# Side-chain changes in a minibinder designed against SarZ

The target is the HTH-type transcriptional regulator SarZ from Lactobacillales, possibly a single domain of it.

Target sequence: MAFYRPILEPYSLTYTQYIILLHLWENSSQNVKILGENVKLDSGTLTPVLKRMEKNGYITRTRNPKDERQVMINLTNQALSIKEKLLGDIADCYSNLGLSEQEYFDLLTQMDNLTNKIGGIINDEKII

Starting binder, an 89-residue miniprotein: SNLTEAERDVRDEAHLRRIREILGDDMPPPVSNFIVALLQYARHLRKRGEATPEAVEQLAAYVRLAGVVGGLEPDEIEEIVELLEEAAQ

Backbone model:
């Protein structure tokens, strides 16, 4: 039942950092701006997260040689080496819930949709 | 149910603090945001006189679903449900 916590903790990864790795495993060498759009984090939130991941040895940050304004994020060998075991352990957790990975993320999206609707109801007392 | 609104406000703050402790910093944001929203909705229903047992039980079911998806232990989930039930009173 403690779905992500015991799986991520041995790697010193948070949920947000795991989501970042998911994107980078699919798209190695990613622009920070594009990465932020894909994981839905602004630069003020994303930069501290990436800095910690770099300190822990999962990524490097380098300037794009063709456009020095762009910061590129690359996976390290450490990040590549953990991919298969980590994805397998997470997939087992989805399976124990009776969910595919897609079904899991669809549920997260629906929770956001409901949260927004609830916020609208509570904060707009003129409609209620 | 025998509390003043000022006493309920203090209780609501304590509930929110405790829920944040249970959820921690490593919870998927959609899960944590939804659980907090469900608590706030229970309070909203209470203030409108609409917190029926049926409505509260439906909110509790959403808390349980979100808790499972977020990887909470069963006792953590039930503590959040209890806090939500109290917020409805």
């Amino acid at each position: 039942m403690a779905f992500y916590r015991p799986i991520l903790e041995p790697y010193s990864l948070t949920y947000t950092q795991y989501i970042i790795l998911l994107h980078l495993w699919e798209n190695s060498s990613q622009n920070v701006k594009i990465l932020g759009e894909n994981v839905k984090l602004d630069s003020g939130t994303l930069t501290p997260v990436l800095k910690r991941m770099e300190k822990n040895g999962y990524i490097t940050r380098t300037r794009n040689p063709k456009d020095e304004r762009q910061v590129m994020i690359n996976l390290t060998n450490q990040a590549l080496s953990i991919k298969e075991k980590l994805l397998g352990d997470i997939a087992d957790c989805y399976s124990n819930l009776g969910l595919s990975e897609q079904e899991y993320f669809d549920l997260l999206t629906q929770m956001d949709n409901l949260t927004n609707k609830i916020g609208g109801i509570i904060n707009d007392e003129k409609i209620i | 149910s025998n509390l003043t609104e000022a006493e309920r406000d203090v209780r609501d703050e304590a509930h929110l603090r405790r829920i944040r402790e249970i959820l921690g910093d490593d919870m998927p944001p959609p899960v944590s945001n939804f659980i907090v929203a469900l608590l706030q909705y229970a309070r909203h229903l209470r203030k409108r006189g609409e917190a029926t047992p049926e409505a509260v039980e439906q909110l509790a079911a959403y808390v349980r679903l979100a808790g499972v998806v977020g990887g909470l232990e069963p006792d953590e989930i039930e503590e959040i449900v209890e806090l939500l039930e109290e917020a409805a009173q």

All structures and binding outcomes described here are computed predictions, not measurements.

(1) The first candidate introduces P28M, P30F and P74W into the starting binder, which serves as the reference, and the combination appears detrimental to predicted binding. Loop residue P28 rests against target Y4 and Y15, whereas methionine keeps only Y4. F30, in helix 2, meets target L108 and D112 as proline did, and W74, in helix 4, finds no lasting partner. Losing the Y15 contact or the rigidity of the prolines may be costly, but the changes cannot be judged separately. None is kept.

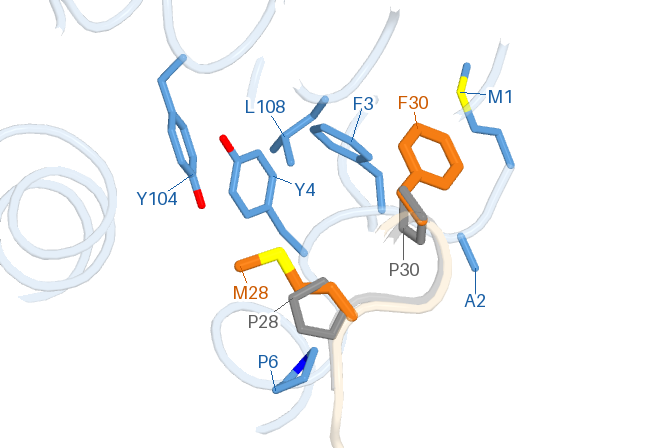
P28M and P30F near target Y4, Y104 and L108, with the old binder laid onto the new pose, old side chains in gray, new ones in orange and target residues in blue. Here and below, any dashes link polar atoms that lie close in one sampled model; only those that persist from model to model count as bonds in the text.

(2) There is reason to expect that V69I makes binding neither stronger nor weaker. In helix 3 of the binder, valine lies against target Y104 and M111. Isoleucine, one carbon larger, also reaches L107, and its backbone forms a hydrogen bond with Y104. This largely hydrophobic patch seems to accept either branched side chain, and the reference stays as it is.

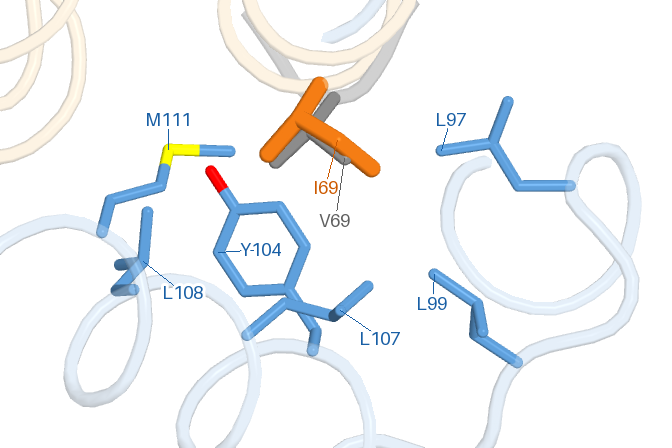
V69I beside target Y104, L107 and M111.

(3) The A37I variant shows unchanged binding in the prediction. Alanine in binder helix 2 touches target T115 and I118, and isoleucine extends along the same target helix to G119 and I122. Glycine has no side chain, which probably leaves room for the added bulk. The wider contact brings no evident gain, and the change is not adopted here.

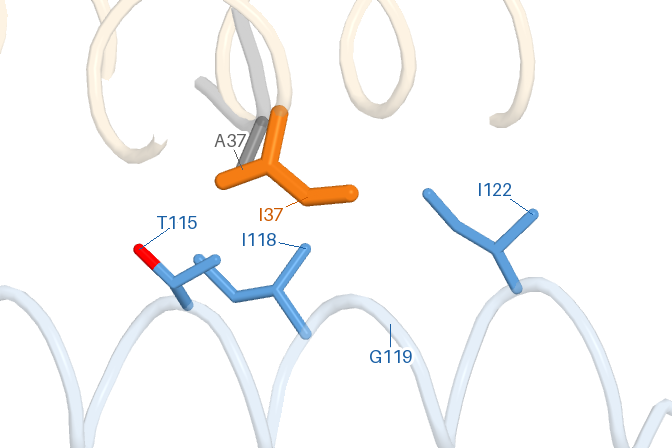
A37I with target T115, I118, G119 and I122.

(4) Together, F34L, L38R and E76F appear severely detrimental to predicted binding. No reliable bound arrangement emerges, so only the old contacts can be described. In binder helix 2, F34 sits against target M111 and L114 with a backbone hydrogen bond to T115, and L38 grazes I118. In helix 4, E76 forms a salt bridge with target R5. Shrinking an aromatic contact, placing a charge beside a hydrophobic surface and removing an ion pair could each contribute. The candidate is discarded.

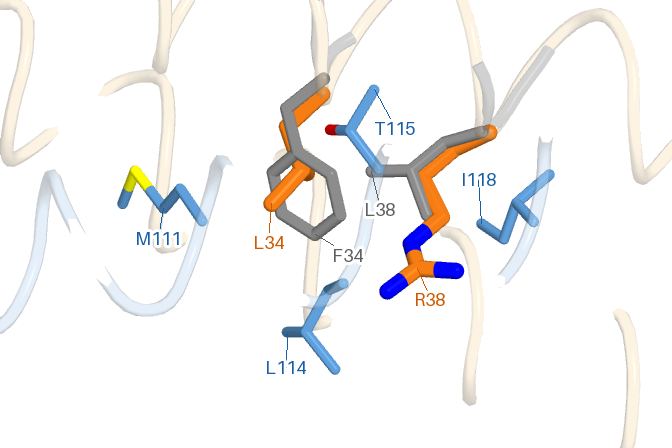
F34L and L38R with target M111, L114, T115 and I118.

(5) With D26A, Q40N and Y41E, there is reason to expect binding much like that of the reference. Loop residue D26 touches target T14 and hydrogen-bonds to the backbone of Y15. Alanine moves toward target R5 and L8, while binder D25 takes over at T14 and Y15, which may compensate. In helix 2, N40 loses the faint contact of glutamine with target I122, and E41 only brushes I118, against which tyrosine rested. The changes are not retained.

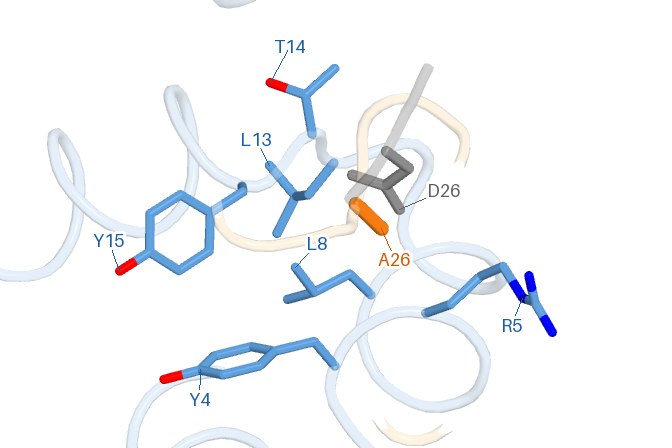
D26A near target R5, L8, T14 and Y15.

(6) The N33R variant shows about the same predicted binding as the reference. Asparagine in binder helix 2 only skims target T115, while the longer, positive arginine forms a salt bridge with D112. Binder R48 also pairs with target E125. Surface ion pairs often return little more than the cost of displacing water, which may apply here. N33 remains.

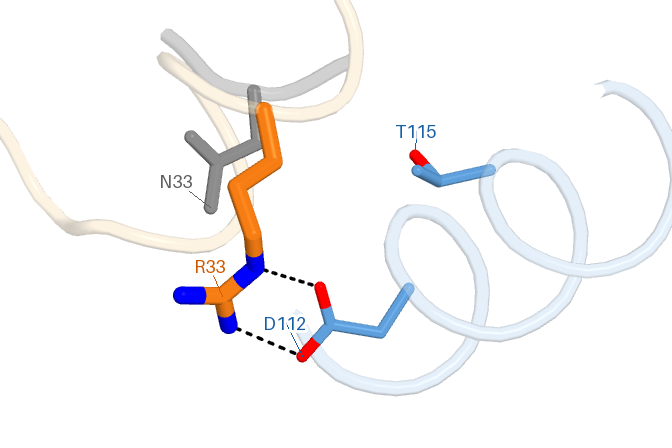
N33R near target D112 and T115.

(7) L72I appears inconsequential for predicted binding. This binder loop residue lies at the edge of the interface, where leucine lightly touches target M1 and R5, and isoleucine only M1. Target R5 exchanges its salt bridge with binder E76 for one with D26, plausibly an even trade. The reference is unchanged.

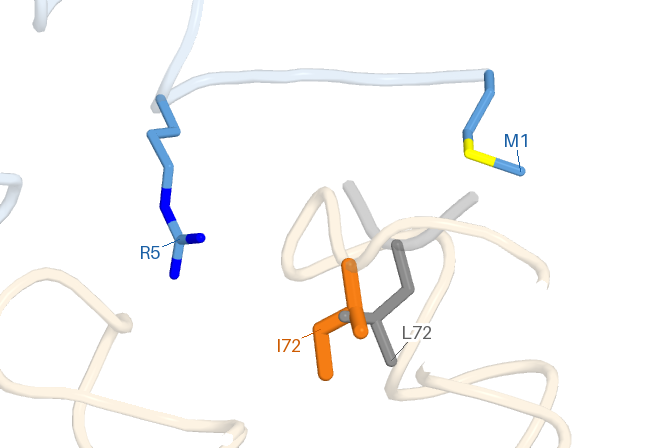
L72I near target M1 and R5.

(8) There is reason to expect that A37I, V69I and E73Y together make binding stronger. The isoleucines repeat their earlier contacts, I37 extending to target G119 and I122, and I69 to L107. In the binder loop, E73 hardly reaches target M1 and A2, whereas tyrosine settles against A2 and R5, as suits a ring that can lie along an arginine side chain. Binder H44 also gains a hydrogen bond to target E125. Neither isoleucine helped alone and E73Y is not tested alone, so the gain belongs to the combination, which becomes the reference.

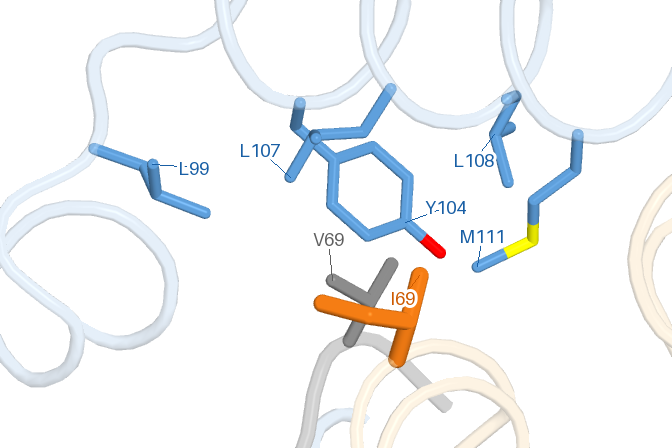
V69I, one of this candidate's changes, with target Y104, L107 and M111.

(9) The L39G variant shows no real difference in computed binding. Neither leucine nor glycine at this position in binder helix 2 makes a sustained contact with the target. Glycine generally destabilizes helices, so the result should not be read as evidence that the fold is unaffected. L39 is kept.

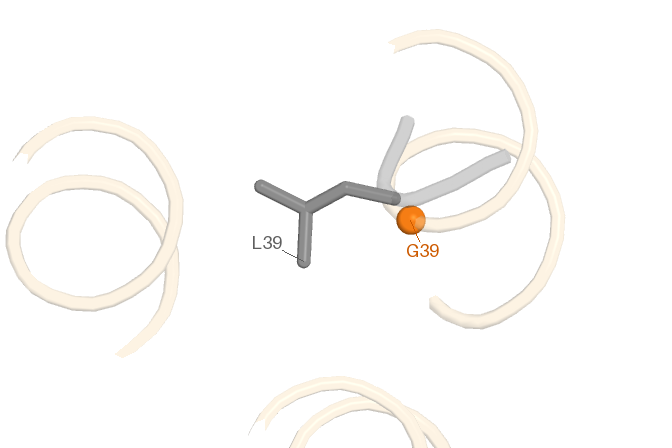
L39G, with no target residue close enough to be drawn.

(10) P30D appears to leave predicted binding where it was. Proline, near the start of binder helix 2, lies against target L108 and D112. Aspartate keeps the L108 contact but brings its negative charge close to that of D112. Acidic residues generally suit the first turn of a helix, which might offset the repulsion. The change is not carried forward.

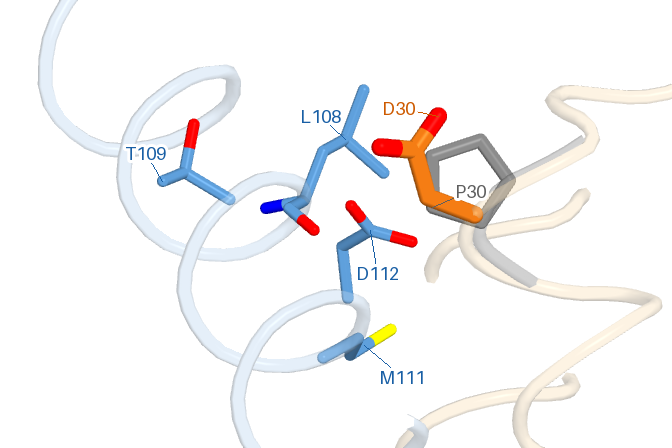
P30D near target L108 and D112.

(11) There is reason to expect that P30E makes binding stronger. Glutamate touches target L108 and D112, just as proline does, so the contacts alone do not explain the gain. Being one methylene longer than aspartate, it may be able to lie against L108 while holding its charge clear of D112. This candidate becomes the reference.

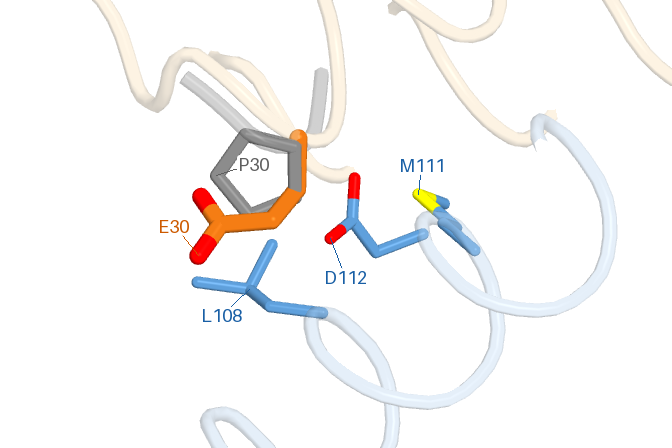
P30E with target L108, M111 and D112.

(12) The variant carrying P29I, E30M and V31L, all early in binder helix 2, shows reduced binding in the prediction. Position 29 has no stable target contact before or after, M30 keeps L108 and D112, and L31 presses on target L108 and M111, which valine only grazes. Elsewhere, binder D26 loses target T14 and Y15, and I69 no longer rests against Y104. The added bulk may displace neighboring contacts, or the loss of glutamate may itself be costly. The reference stands.

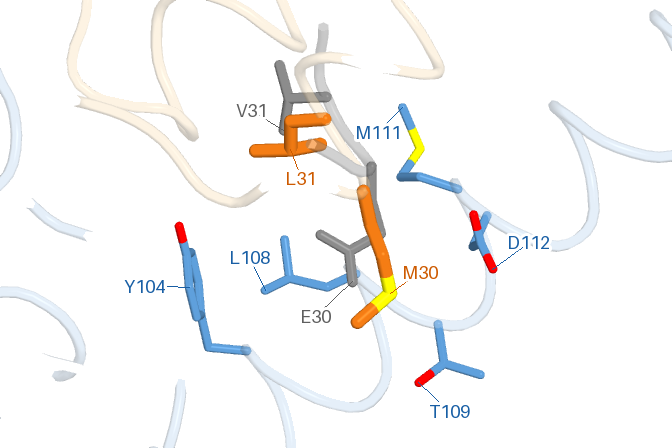
E30M and V31L near target Y104, L108, M111 and D112.

(13) N33R, now made alongside E30, appears inconsequential for predicted binding. Arginine again replaces a marginal contact with a salt bridge to target D112, while binder R48 loses some contact with target E125. The same result in two backgrounds suggests that this ion pair adds little, and it is again left out.

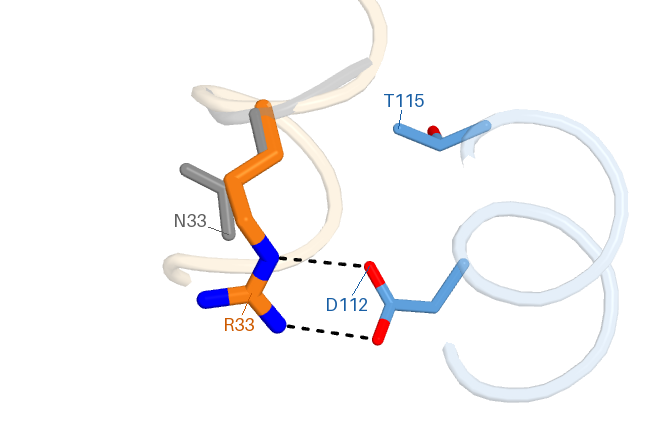
N33R with target D112 and T115.

(14) There is reason to expect that I37V neither strengthens nor weakens binding. Valine keeps target T115 and I118 but falls short of G119 and I122, returning to the footprint of the original alanine. Together with candidate 3, this suggests that the position is tolerant of size among these aliphatic residues. I37 stays in the reference.

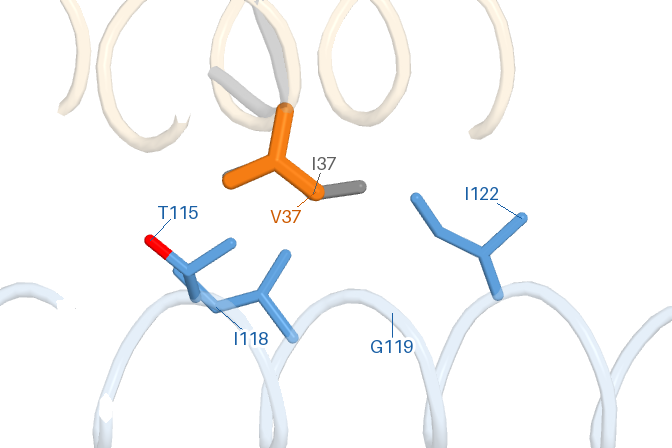
I37V with target T115, I118, G119 and I122.

(15) The Y73V variant shows essentially unchanged predicted binding. Valine gives up the contact of tyrosine with target R5 and scarcely reaches A2. The backbone hydrogen bond from binder G71 to target R5 also disappears, while binder P29 gains contact with target Y15. The aromatic ring thus seems dispensable in this background, although the reference retains it.

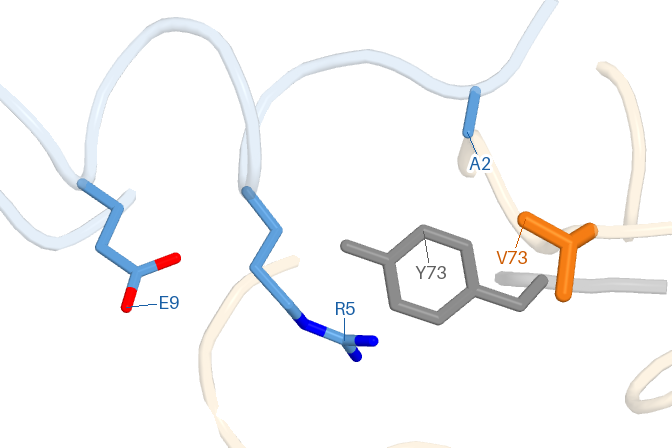
Y73V near target A2, R5 and E9.

(16) E30K appears detrimental to predicted binding. Lysine touches target L108 and D112 as glutamate does, but forms no salt bridge with D112 despite its opposite charge. Binder R48 also loses some contact with target E125. The local contacts do not account for the decline, although a positive charge is generally less favorable at the start of a helix. E30 is kept.

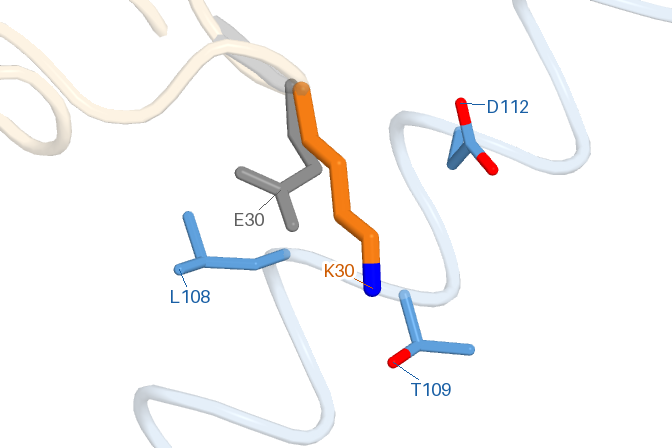
E30K near target L108, T109 and D112.

(17) There is reason to expect that P28Y, H44Q and G71F together make binding weaker. The new aromatic residues in the binder loops find extensive hydrophobic contact, Y28 with target F3, Y104, F105 and L108, and F71 with F3, C93, L97 and Y104. However, position 28 leaves target Y15, position 71 loses its backbone hydrogen bond to R5, and D26 separates from T14 and Y15. In helix 2, Q44 keeps target I122 but loses the hydrogen bond of histidine to E125. The rings may gain surface at the expense of loop geometry, though no single change can be blamed. None is adopted.

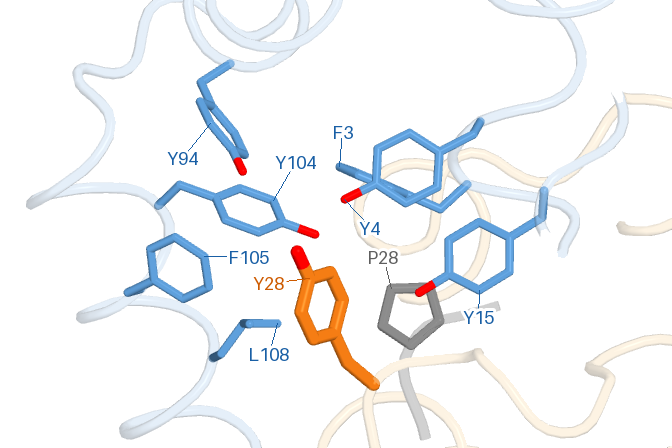
P28Y among target F3, Y15, Y104, F105 and L108.

(18) The Y73L variant shows computed binding comparable to the reference. Leucine holds on to target A2 but not R5, and the backbone hydrogen bond between binder G71 and target R5 is lost, as it was with valine. Neither contact with R5 seems essential by itself. Y73 remains.

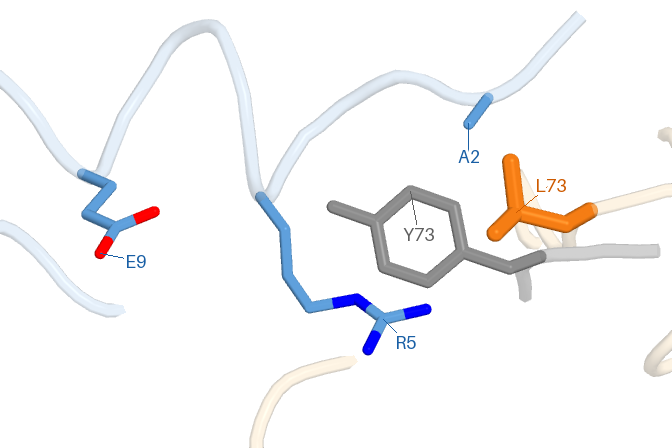
Y73L near target A2, R5 and E9.

(19) L72V appears beneficial to predicted binding. The loop residue itself stays peripheral, trading slight contacts with target M1 and R5 for one with A2. Binder D26 leaves target T14 and Y15 to form a salt bridge with R5, P29 meets target Y15, and G71 loses its hydrogen bond to R5. The benefit is therefore probably indirect. L72I also brought D26 to R5 without a gain, but lost the E76 salt bridge, whereas here both acidic residues engage the arginine. The change is kept.

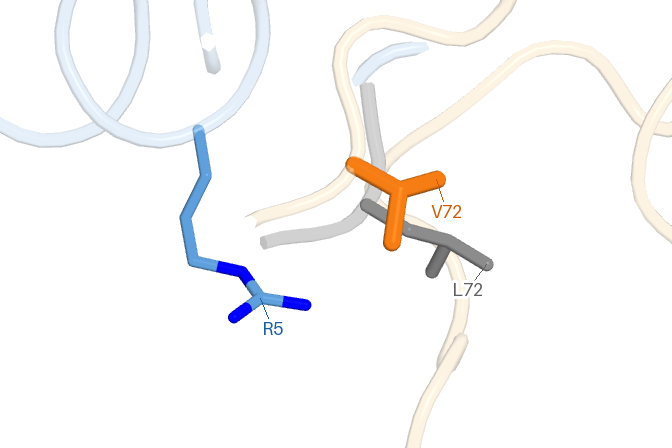
L72V near target R5.

Candidate 19 is the best design overall. It carries P30E, A37I, V69I, L72V and E73Y, has a confidently modelled interface, and is predicted to bind far better than the starting binder.

Final sequence: SNLTEAERDVRDEAHLRRIREILGDDMPPEVSNFIVILLQYARHLRKRGEATPEAVEQLAAYVRLAGVIGGVYPDEIEEIVELLEEAAQ

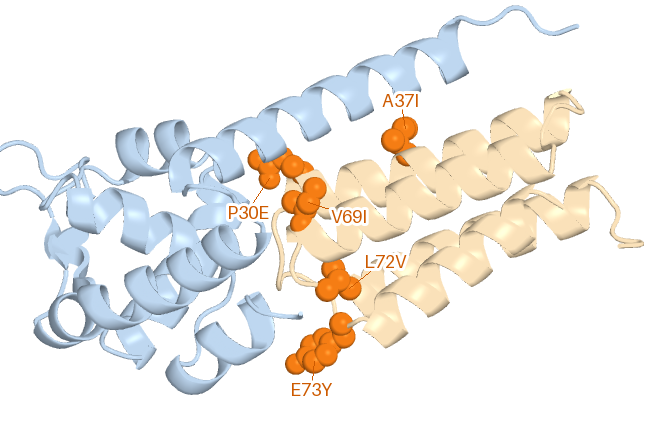
The whole final complex, with the target in pale blue, the binder in pale orange and side chains that differ from the start as orange spheres.

For this target, the predictions favor a hydrophobic core of contacts with polar interactions at its margins. Binder F34 covers target M111 and L114, V31 adjoins M111, and I69 meets Y104, L107 and M111. Further along the target helix, I37 and Y41 cover the surface from T115 to I122. Aliphatic residues suit positions 37 and 69, where modest differences in size matter little on their own. An aromatic residue at 34 and leucine at 38 are prudent to keep, since the largest predicted loss follows their replacement together with that of E76.

At the margins, the predictions favor acidic residues at binder positions 26 and 76 to pair with target R5, and valine at 72, which may help to position them. Binder H44 and R48 provide a hydrogen bond and a salt bridge to target E125, while position 73 accepts tyrosine, leucine or valine. At position 30, glutamate is preferred despite the nearby target D112, with aspartate no better than proline and lysine worse than glutamate.

The predictions argue against that lysine and against crowding positions 28 to 31 or 71 with large hydrophobic residues, although the evidence on bulk comes only from combined changes. Proline at 28, set against target Y4, Y15 and L108, is the safer choice. An extra contact or an apparent charge match, such as arginine at 33 with target D112, is not in itself a reason to expect tighter binding.